The target is ribonuclease P protein component 2 from a Candidatus Woesearchaeota archaeon, part of the enzyme that trims the 5′ end of precursor tRNA.

Target sequence: MAAIKALMPSQREKKRYLAFEAIAEKEFANSIMKLVVREITKFLGELGMAKAGIMIIPTQKNNQGILRIDHKHVNEVKAALTLIKEIDNQQVIVRSLGVSGILNKAQVYTR

The binder is a 113-residue nanobody that starts as: QVQLVESGGGLVQPGRSLRLSCAASGYPDGILLMAWYRQAPGKQRELVASITRRGISIYADSVKGRFTISRDNGKNTVYLQMNSLKPEDTAVYYCNVDFGLYWGQGTQVTVSS

Co-folded model of the target and the binder:
């Protein structure tokens, strides 16, 4: 029997794009992505981050970001984002704006 | 500021070896993950290998057993030993730190008779 993966196109699309934003009192002078990635690493660990296939996708606004993630790990990354309480010495709320398998659709969330 | 300097690319015959290196400078924090990606014309950039600070390595299936990633944390340098090279390995190889935060300019590897 051929492997089901070879017959199912959706199983070959392994990446998801998670758009999110940070809400804080003061505007961020630089992109939040370095700090966000370091904060979620505290929850997932270095190995967890690597296995999740995390890749930063550049965005225009400093308080927004998109992460490319292996499809099996999206929920744990979303959870890690919601656990972030502070970025750049100020309190933040980090929330998901949307998830898509298509980068162009994810970029619409970060307009 | 932050610089990633790649070296070691070139033209080689099938079955031969190359060793890539990439030194990171100007990065103020410890580097969590160092990686090599590659991109062939008309294709998406794909992970080749990554290595954590503690030395845990992850490889693409297409290179397992042939390629070895390593890093020297004291020099902030990552290496890719590429053995048994095939024409399919022809691509621009990019050094990457911390999950896509910074990229090198790329080094060409061409495997051709």
């Amino acid at each position: 029997m051929a492997a089901i993966k070879a017959l199912m196109p959706s199983q070959r699309e392994k990446k998801r794009y998670l758009a999110f934003e940070a809400i804080a009192e003061k505007e961020f002078a630089n992109s939040i992505m370095k700090l966000v990635v370091r904060e979620i690493t505290k929850f997932l660990g270095e190995l967890g981050m690597a296995k999740a296939g995390i890749m930063i996708i550049p965005t225009q606004k400093n308080n927004q970001g998109i992460l490319r993630i292996d499809h099996k790990h999206v929920n744990e990354v979303k959870a890690a984002l919601t656990l972030i309480k502070e970025i750049d010495n100020q309190q933040v709320i980090v929330r998901s704006l949307g998830v898509s398998g298509i980068l162009n659709k994810a970029q619409v969330y970060t307009r | 500021q932050v610089q990633l300097v790649e070296s070691g690319g070139g033209l080689v015959q099938p079955g031969r070896s190359l060793r890539l290196s990439c030194a990171a400078s100007g990065y103020p924090d410890g580097i969590l993950l160092m990686a090599w990606y590659r991109q062939a014309p008309g294709k998406q950039r794909e992970l080749v290998a990554s290595i954590t600070r503690r030395g845990i390595s992850i490889y693409a299936d297409s290179v397992k057993g042939r390629f070895t990633i390593s890093r020297d944390n004291g020099k902030n340098t990552v290496y890719l030993q590429m053995n048994s090279l095939k024409p399919e390995d022809t691509a621009v190889y990019y050094c990457n730190v911390d999950f896509g935060l910074y990229w090198g300019q790329g080094t060409q590897v061409t495997v051709s008779s």

The site spans helical target residues from Lys34 to Ala50 and a neighbouring strand carrying Met55 and Ile56. Numbering runs sequentially along each chain, not by an antibody scheme. Every structure and binding outcome here is a computed prediction, not a measurement.

Each step mutates the reference, meaning the best binder so far, and is compared with it.

## Step 1: position 100

Provided Gly100 to Thr is present, the binder's predicted hold on the target loosens sharply. This CDR3 glycine only grazes target Ile56, yet with threonine no reliable complex emerges. The loop may need glycine's small size or backbone freedom.

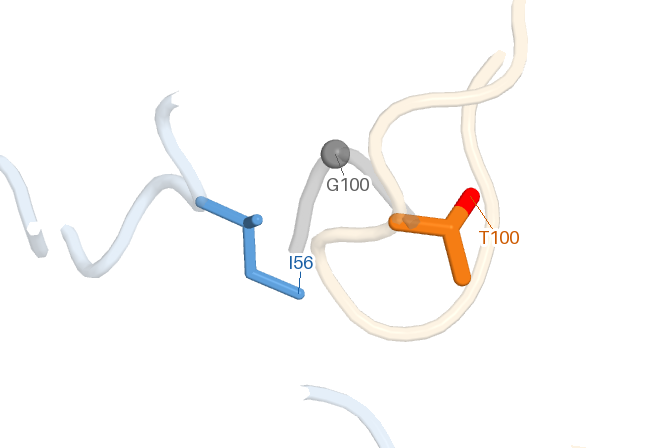
Gly100 to Thr near target Ile56, laid onto the reference pose, with the old side chain gray, the new one orange and target residues blue. Each close-up shows one of several predicted models, with close polar atoms joined by dashes; the text goes by what most predictions agree on, which may be fewer bonds.

## Step 2: position 99

Phe99 to Ile: predicted binding deteriorates greatly versus the reference. The phenylalanine rests against target Val37, Met49 and Ile54, while its backbone hydrogen-bonds to that of target Ile56. The variant has no dependable pose. Isoleucine is also hydrophobic, so the patch probably needs a ring's reach and flat shape.

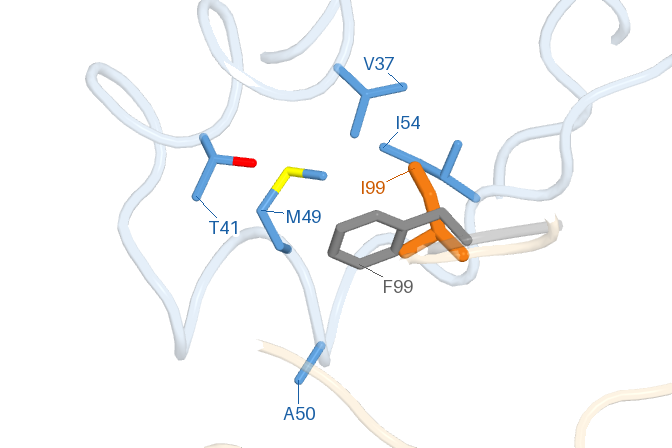
Phe99 to Ile, with target Val37, Thr41, Met49, Ala50 and Ile54.

## Step 3: positions 27, 98 and 99

The outcome of Tyr27 to Phe, Asp98 to Tyr and Phe99 to Leu is a large predicted loss of engagement. These remove the hydroxyl of a tyrosine that hydrogen-bonds to target Arg38, the charge that pairs with that arginine, and the ring at 99. No convincing pose remains, and their separate costs are unknown.

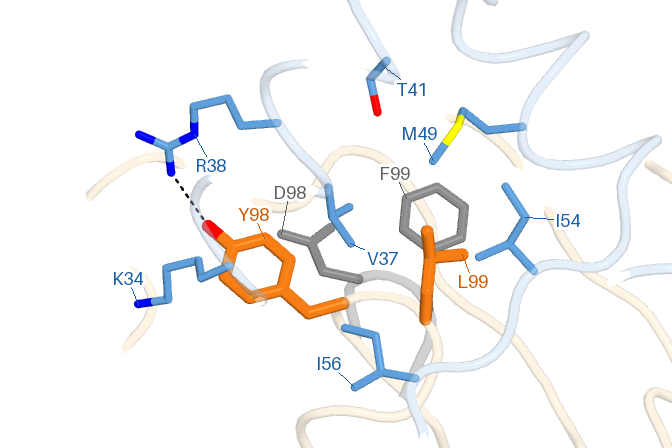
Phe99 to Leu and Asp98 to Tyr, with target Lys34, Val37, Arg38, Thr41, Met49, Ile54 and Ile56.

## Step 4: position 33

Carrying Leu33 to Tyr, the binder is predicted to bind about as before. The CDR1 leucine skims target Ala50, and tyrosine settles against it more fully. This extra contact apparently adds little, and the reference keeps leucine.

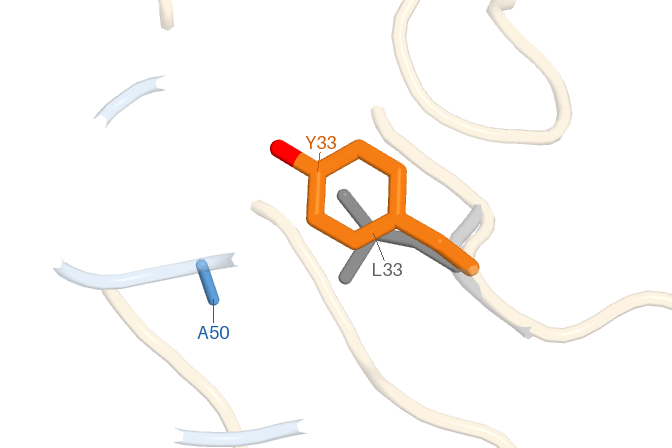
Leu33 to Tyr beside target Ala50.

## Step 5: position 100

With Gly100 to Ser, predicted binding weakens drastically. Glycine's light touch on target Ile56 again gives way to an unreliable complex. Serine is small and unbranched, which suggests that even a modest side chain crowds the loop or restricts its backbone.

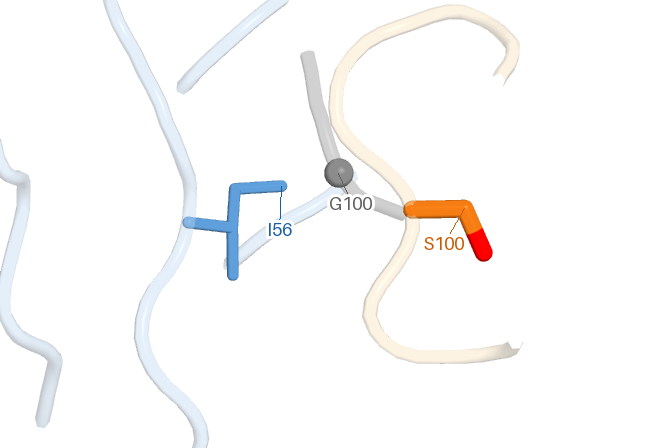
Gly100 to Ser near target Ile56, laid onto the reference pose.

## Step 6: position 32

The Leu32 to Tyr variant's predicted grip is looser than before. Leucine lies against target Arg38 and Thr41, whereas tyrosine only brushes target Glu46. Binder Gly30 also loses its backbone hydrogen bond to Arg38. The ring seems to fit poorly where leucine nestles against the helix.

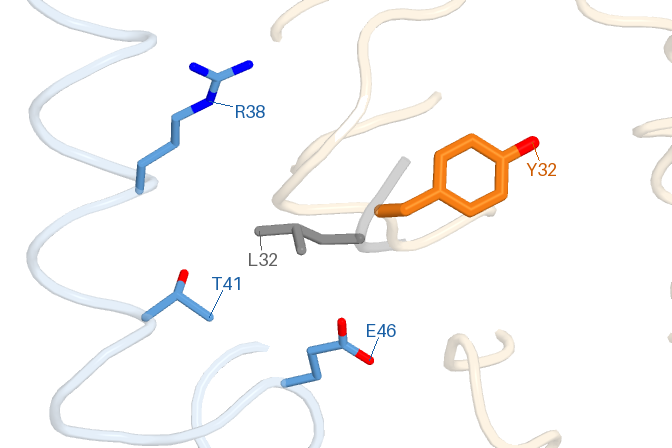
Leu32 to Tyr, with target Arg38, Thr41 and Glu46.

## Step 7: positions 27, 32 and 101

Provided Tyr27 to Glu, Leu32 to Gln and Leu101 to Gln are present, the modelled hold loosens. Glu27 forms a salt bridge with target Lys34, but Gln32 hardly reaches target Thr41, and Gln101 retains little of leucine's packing on target Lys34 and Ile56. Binder Tyr27, Gly30 and Asp98 no longer supply their bonds to target Arg38. The new charge pair seemingly cannot cover these losses.

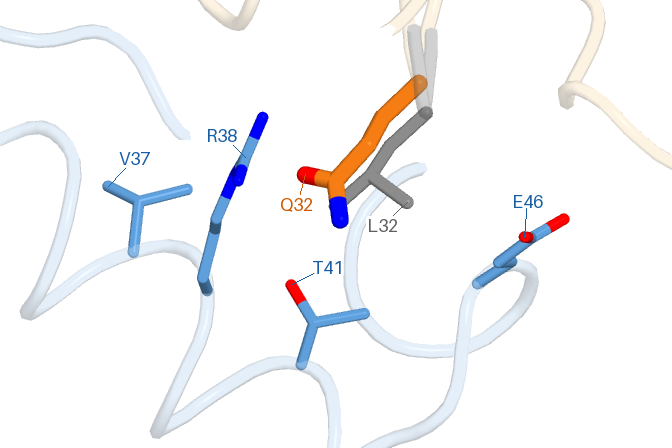
Leu32 to Gln, with target Val37, Arg38, Thr41 and Glu46.

## Step 8: positions 98 and 100

Asp98 to Gly with Gly100 to Ser: predicted binding falls far below the reference, with no trustworthy pose. The acid that pairs with target Arg38 is gone, but Ser100 causes a similar collapse alone, so this says little about Asp98.

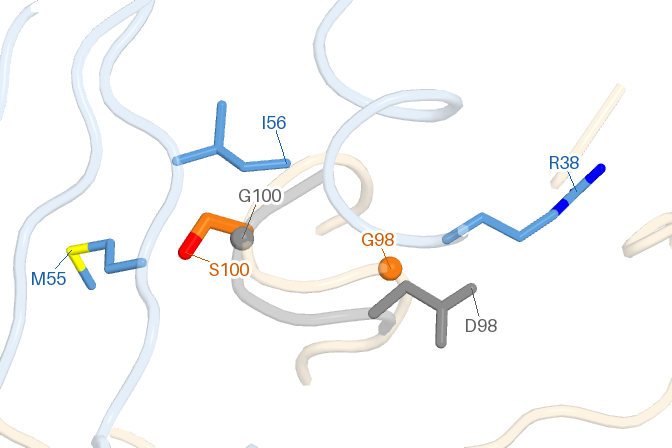
Gly100 to Ser and Asp98 to Gly, with target Arg38, Met55 and Ile56.

## Step 9: positions 28 and 99

The outcome of Pro28 to Ala and Phe99 to Tyr is a predicted improvement in engagement. Ala28 gives up proline's faint contact with target Lys34. Tyr99 preserves the ring's contacts and the backbone bond, and adds packing on target Ile56.

The pose shifts. Binder Asp98 and the Gly30 backbone turn from target Arg38 to Lys34, while binder Asp29 gains a salt bridge with Arg38. Tyr27 loses its hydrogen bond to that arginine, and Leu32 leaves target Thr41. Either mutation could drive the gain, and both enter the reference.

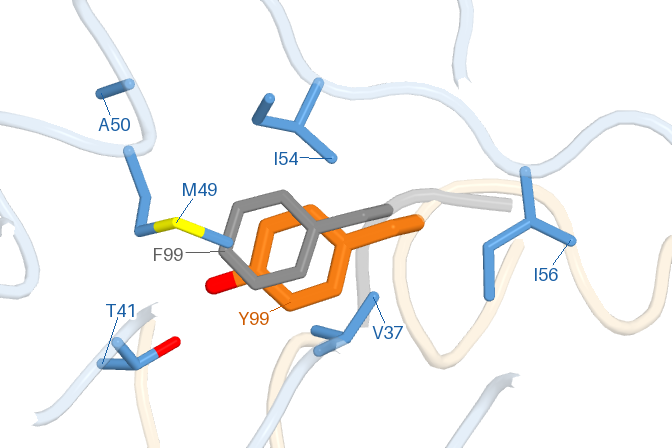
Phe99 to Tyr, with target Val37, Thr41, Met49, Ala50, Ile54 and Ile56.

## Step 10: positions 30, 58 and 99

Carrying Gly30 to Thr, Ile58 to Leu and Tyr99 to Val, the binder is expected to bind far less readily. In the reference, the Gly30 backbone bonds to target Lys34, Ile58 meets target Ala50 and Tyr99 covers the hydrophobic patch. The variant cannot be placed reliably. Losing the ring is a plausible cause, though it is not isolated.

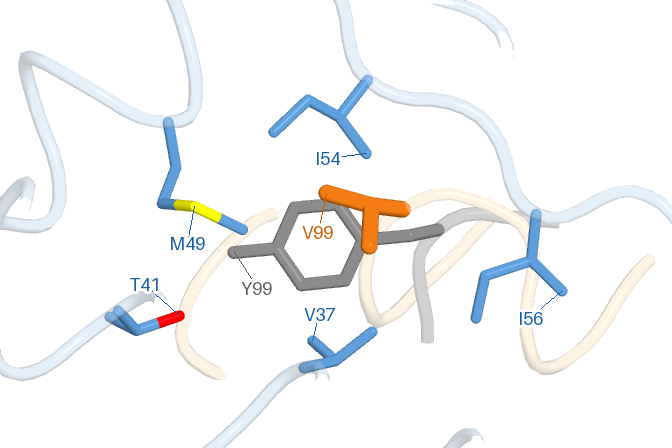
Tyr99 to Val, with target Val37, Thr41, Met49, Ile54 and Ile56.

## Step 11: positions 54 and 99

With Arg54 to Tyr and Tyr99 to Val, predicted binding weakens greatly. Binder Arg54 grazes target Glu46, and its replacement finds no stable partner. Val99 keeps tyrosine's partners, but in a shifted pose: binder Leu32 moves from target Arg38 to Glu46, and hydrogen bonds from Gly30 and Thr52 vanish as others form. Valine may reach the patch only at a cost elsewhere.

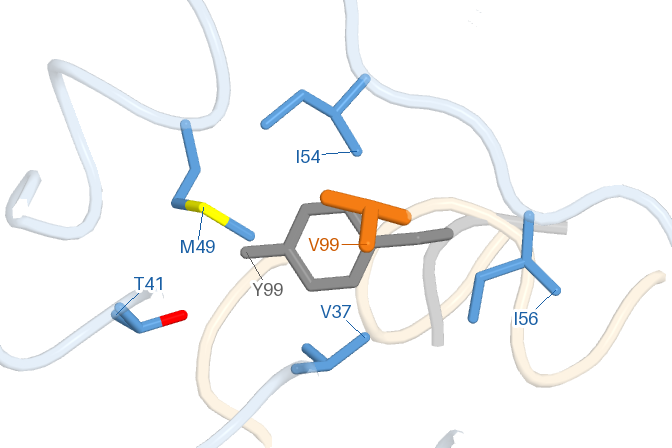
Tyr99 to Val, with target Val37, Thr41, Met49, Ile54 and Ile56.

## Step 12: positions 32, 52 and 99

The Leu32 to Asn, Thr52 to His and Tyr99 to Ile variant's modelled grip is far looser than before, with no credible pose. The mutations replace a leucine lying on target Lys34 and Arg38, a threonine hydrogen-bonded to target Glu46, and the ring. Given step 2, Ile99 might be enough to explain this.

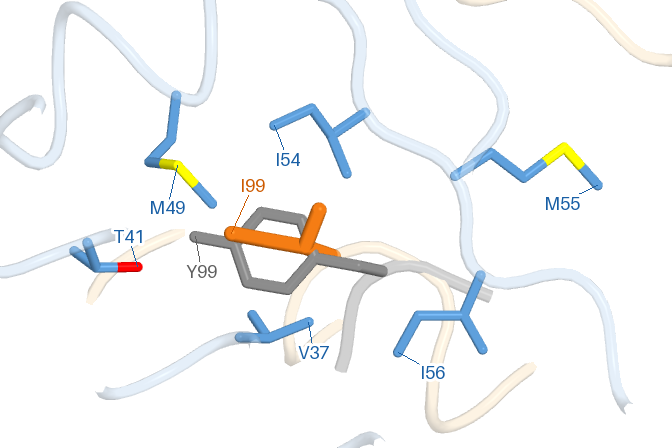
Tyr99 to Ile, with target Val37, Thr41, Met49, Ile54, Met55 and Ile56.

## Step 13: positions 98 and 99

Provided Asp98 to Glu and Tyr99 to Phe are present, the predicted hold loosens. The longer acid pairs with target Arg38 instead of Lys34, and Phe99 loses the side-chain contact with target Ile56. Binder Tyr27 and Gly30 bond to Arg38 again, displacing Asp29. This resembles the starting arrangement even with Ala28 retained, suggesting that CDR3 helps set the pose.

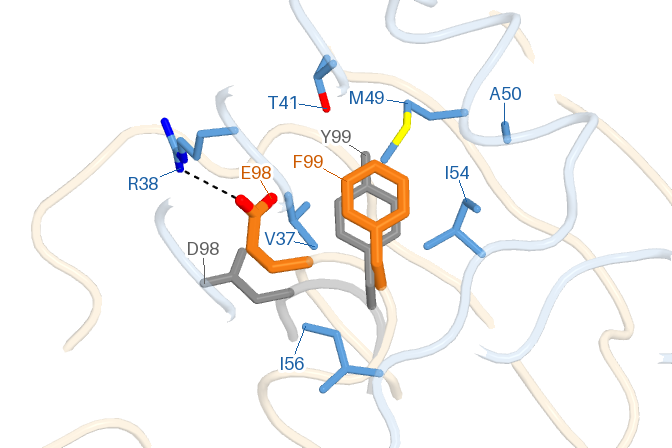
Tyr99 to Phe and Asp98 to Glu, with target Val37, Arg38, Thr41, Met49, Ala50, Ile54 and Ile56.

## Step 14: positions 30, 33 and 53

Gly30 to Trp, Leu33 to Asn and Arg53 to Glu: predicted binding improves over the reference. Trp30 keeps the backbone bond to target Lys34 and spreads its large ring over target Lys34, Leu35 and Arg38. Arg53 has no steady partner, but Glu53 forms a salt bridge with Arg38, which binder Asp29 releases. Position 33 makes no lasting contact either way.

Binder Leu32 adds target Val37, and Ile58 adds target Glu46 and Leu47, although Thr52 loses its hydrogen bond. The added packing and complementary charge are plausible contributors, but neither is tested alone. All three mutations carry forward.

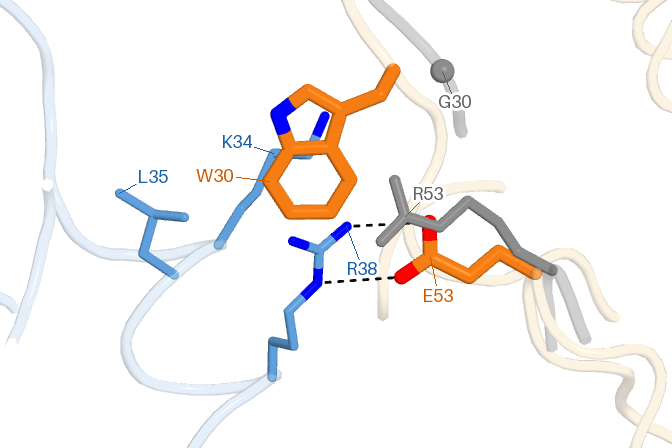
Gly30 to Trp and Arg53 to Glu, with target Lys34, Leu35 and Arg38 and the old binder laid onto the new pose.

## Step 15: positions 58, 98 and 101

The outcome of Ile58 to Thr, Asp98 to Asn and Leu101 to Ile is a large predicted loss. Thr58 abandons target Glu46 and Leu47, neutral Asn98 loses the salt bridge to target Lys34, and Ile101 no longer reaches target Pro58. In the shifted pose, binder Trp30 loses its backbone bond and its contact with target Leu35, while Glu53 approaches the like charge of Glu46. The damage is too widespread to assign to one mutation.

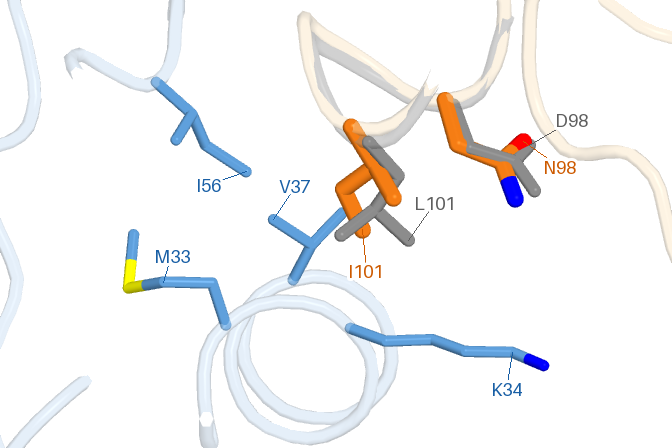
Leu101 to Ile and Asp98 to Asn, with target Met33, Lys34, Val37 and Ile56 and the old binder laid onto the new pose.

## Step 16: positions 32 and 99

Carrying Leu32 to Glu and Tyr99 to Leu, the binder is predicted to bind much less readily. Glu32 trades packing on target Lys34, Val37 and Arg38 for a salt bridge with Arg38, and binder Glu53 loses its own, so the acids appear to compete. Leu99 keeps the backbone bond but, of the patch, covers only target Ile54.

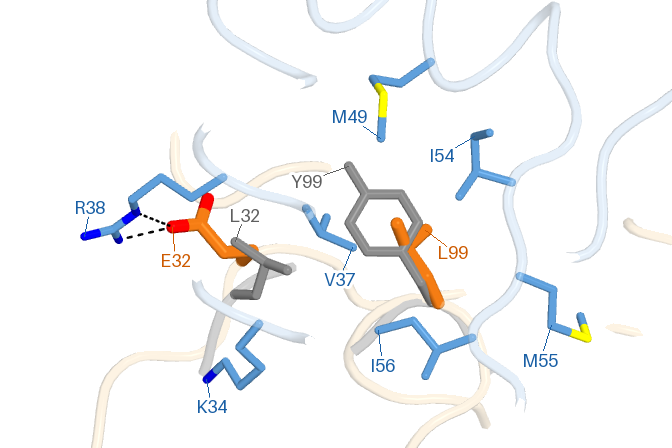
Tyr99 to Leu and Leu32 to Glu, with target Lys34, Val37, Arg38, Met49, Ile54, Met55 and Ile56.

## Step 17: position 98

With Asp98 to Pro, predicted binding weakens severely and no reliable pose is found. Aspartate both leans on target Lys34 and pairs with its charge. Proline removes that charge and constrains the backbone next to Tyr99, and either effect could matter.

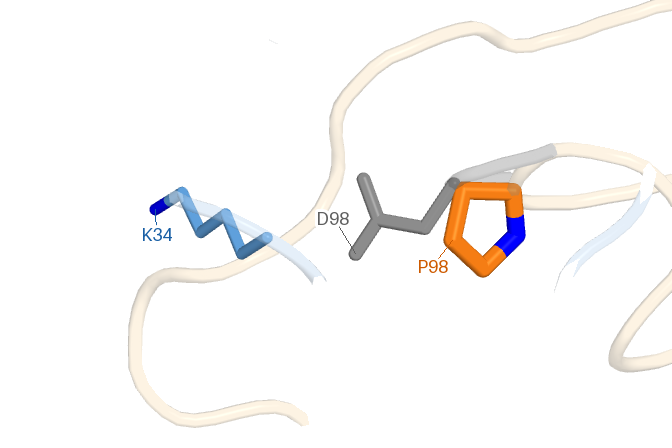
Asp98 to Pro beside target Lys34.

## Step 18: position 52

The Thr52 to Asn variant's predicted grip is tighter than before. Threonine only rests against target Glu46, whereas asparagine also hydrogen-bonds to it, probably because its amide reaches farther. Binder Ile58 regains target Ala50, while Leu101 leaves target Lys34. The mutation joins the reference.

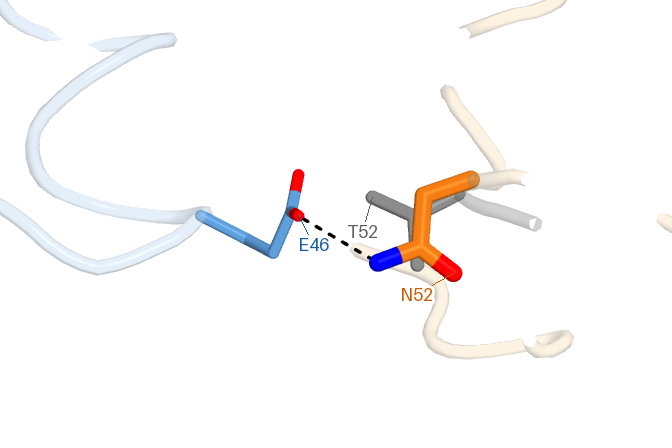
Thr52 to Asn beside target Glu46.

## What the target favors

The best design combines Pro28 to Ala, Gly30 to Trp, Leu33 to Asn, Thr52 to Asn, Arg53 to Glu and Phe99 to Tyr. Its interface is modelled with confidence, and its predicted binding is far better than the starting binder's.

Final sequence: QVQLVESGGGLVQPGRSLRLSCAASGYADWILNMAWYRQAPGKQRELVASINERGISIYADSVKGRFTISRDNGKNTVYLQMNSLKPEDTAVYYCNVDYGLYWGQGTQVTVSS

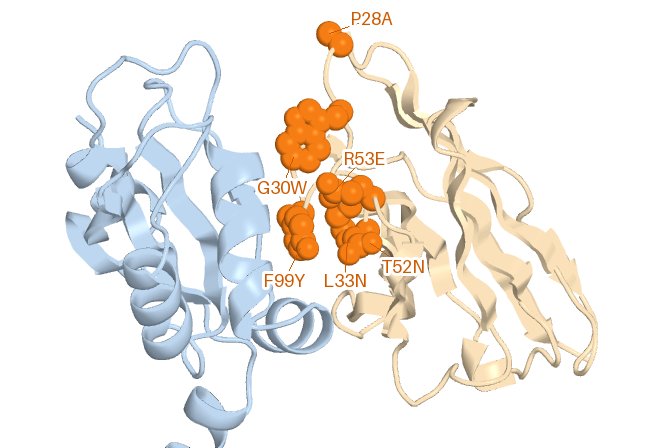
The final complex, with the target pale blue, the binder pale orange and side chains that differ from the start as orange spheres.

The predictions favor an aromatic ring at binder position 99, tyrosine in the best design, covering target Val37, Met49, Ile54 and Ile56 while its backbone pairs with the target strand. Glycine is preferred at 100. Alongside, binder Leu101 meets target Ile56 and Pro58, and framework Tyr37 and Trp103, never varied, rest on target Met55.

On the helix, the favored design combines packing with charge. Binder Trp30 and Leu32 lie along target Lys34 and Arg38, while binder Asp29 and Asp98 pair with the lysine and Glu53 with the arginine. Target Glu46 suits a hydrogen-bond donor such as binder Asn52, with binder Ile56 and Ile58 packed nearby.

Single mutations argue against serine or threonine at 100, isoleucine at 99, proline at 98 and tyrosine at 32. Combined mutations argue, less directly, against other aliphatic residues at 99, replacing Asp98, and giving up the leucines at 32 or 101 for polar side chains, even when a new salt bridge appears.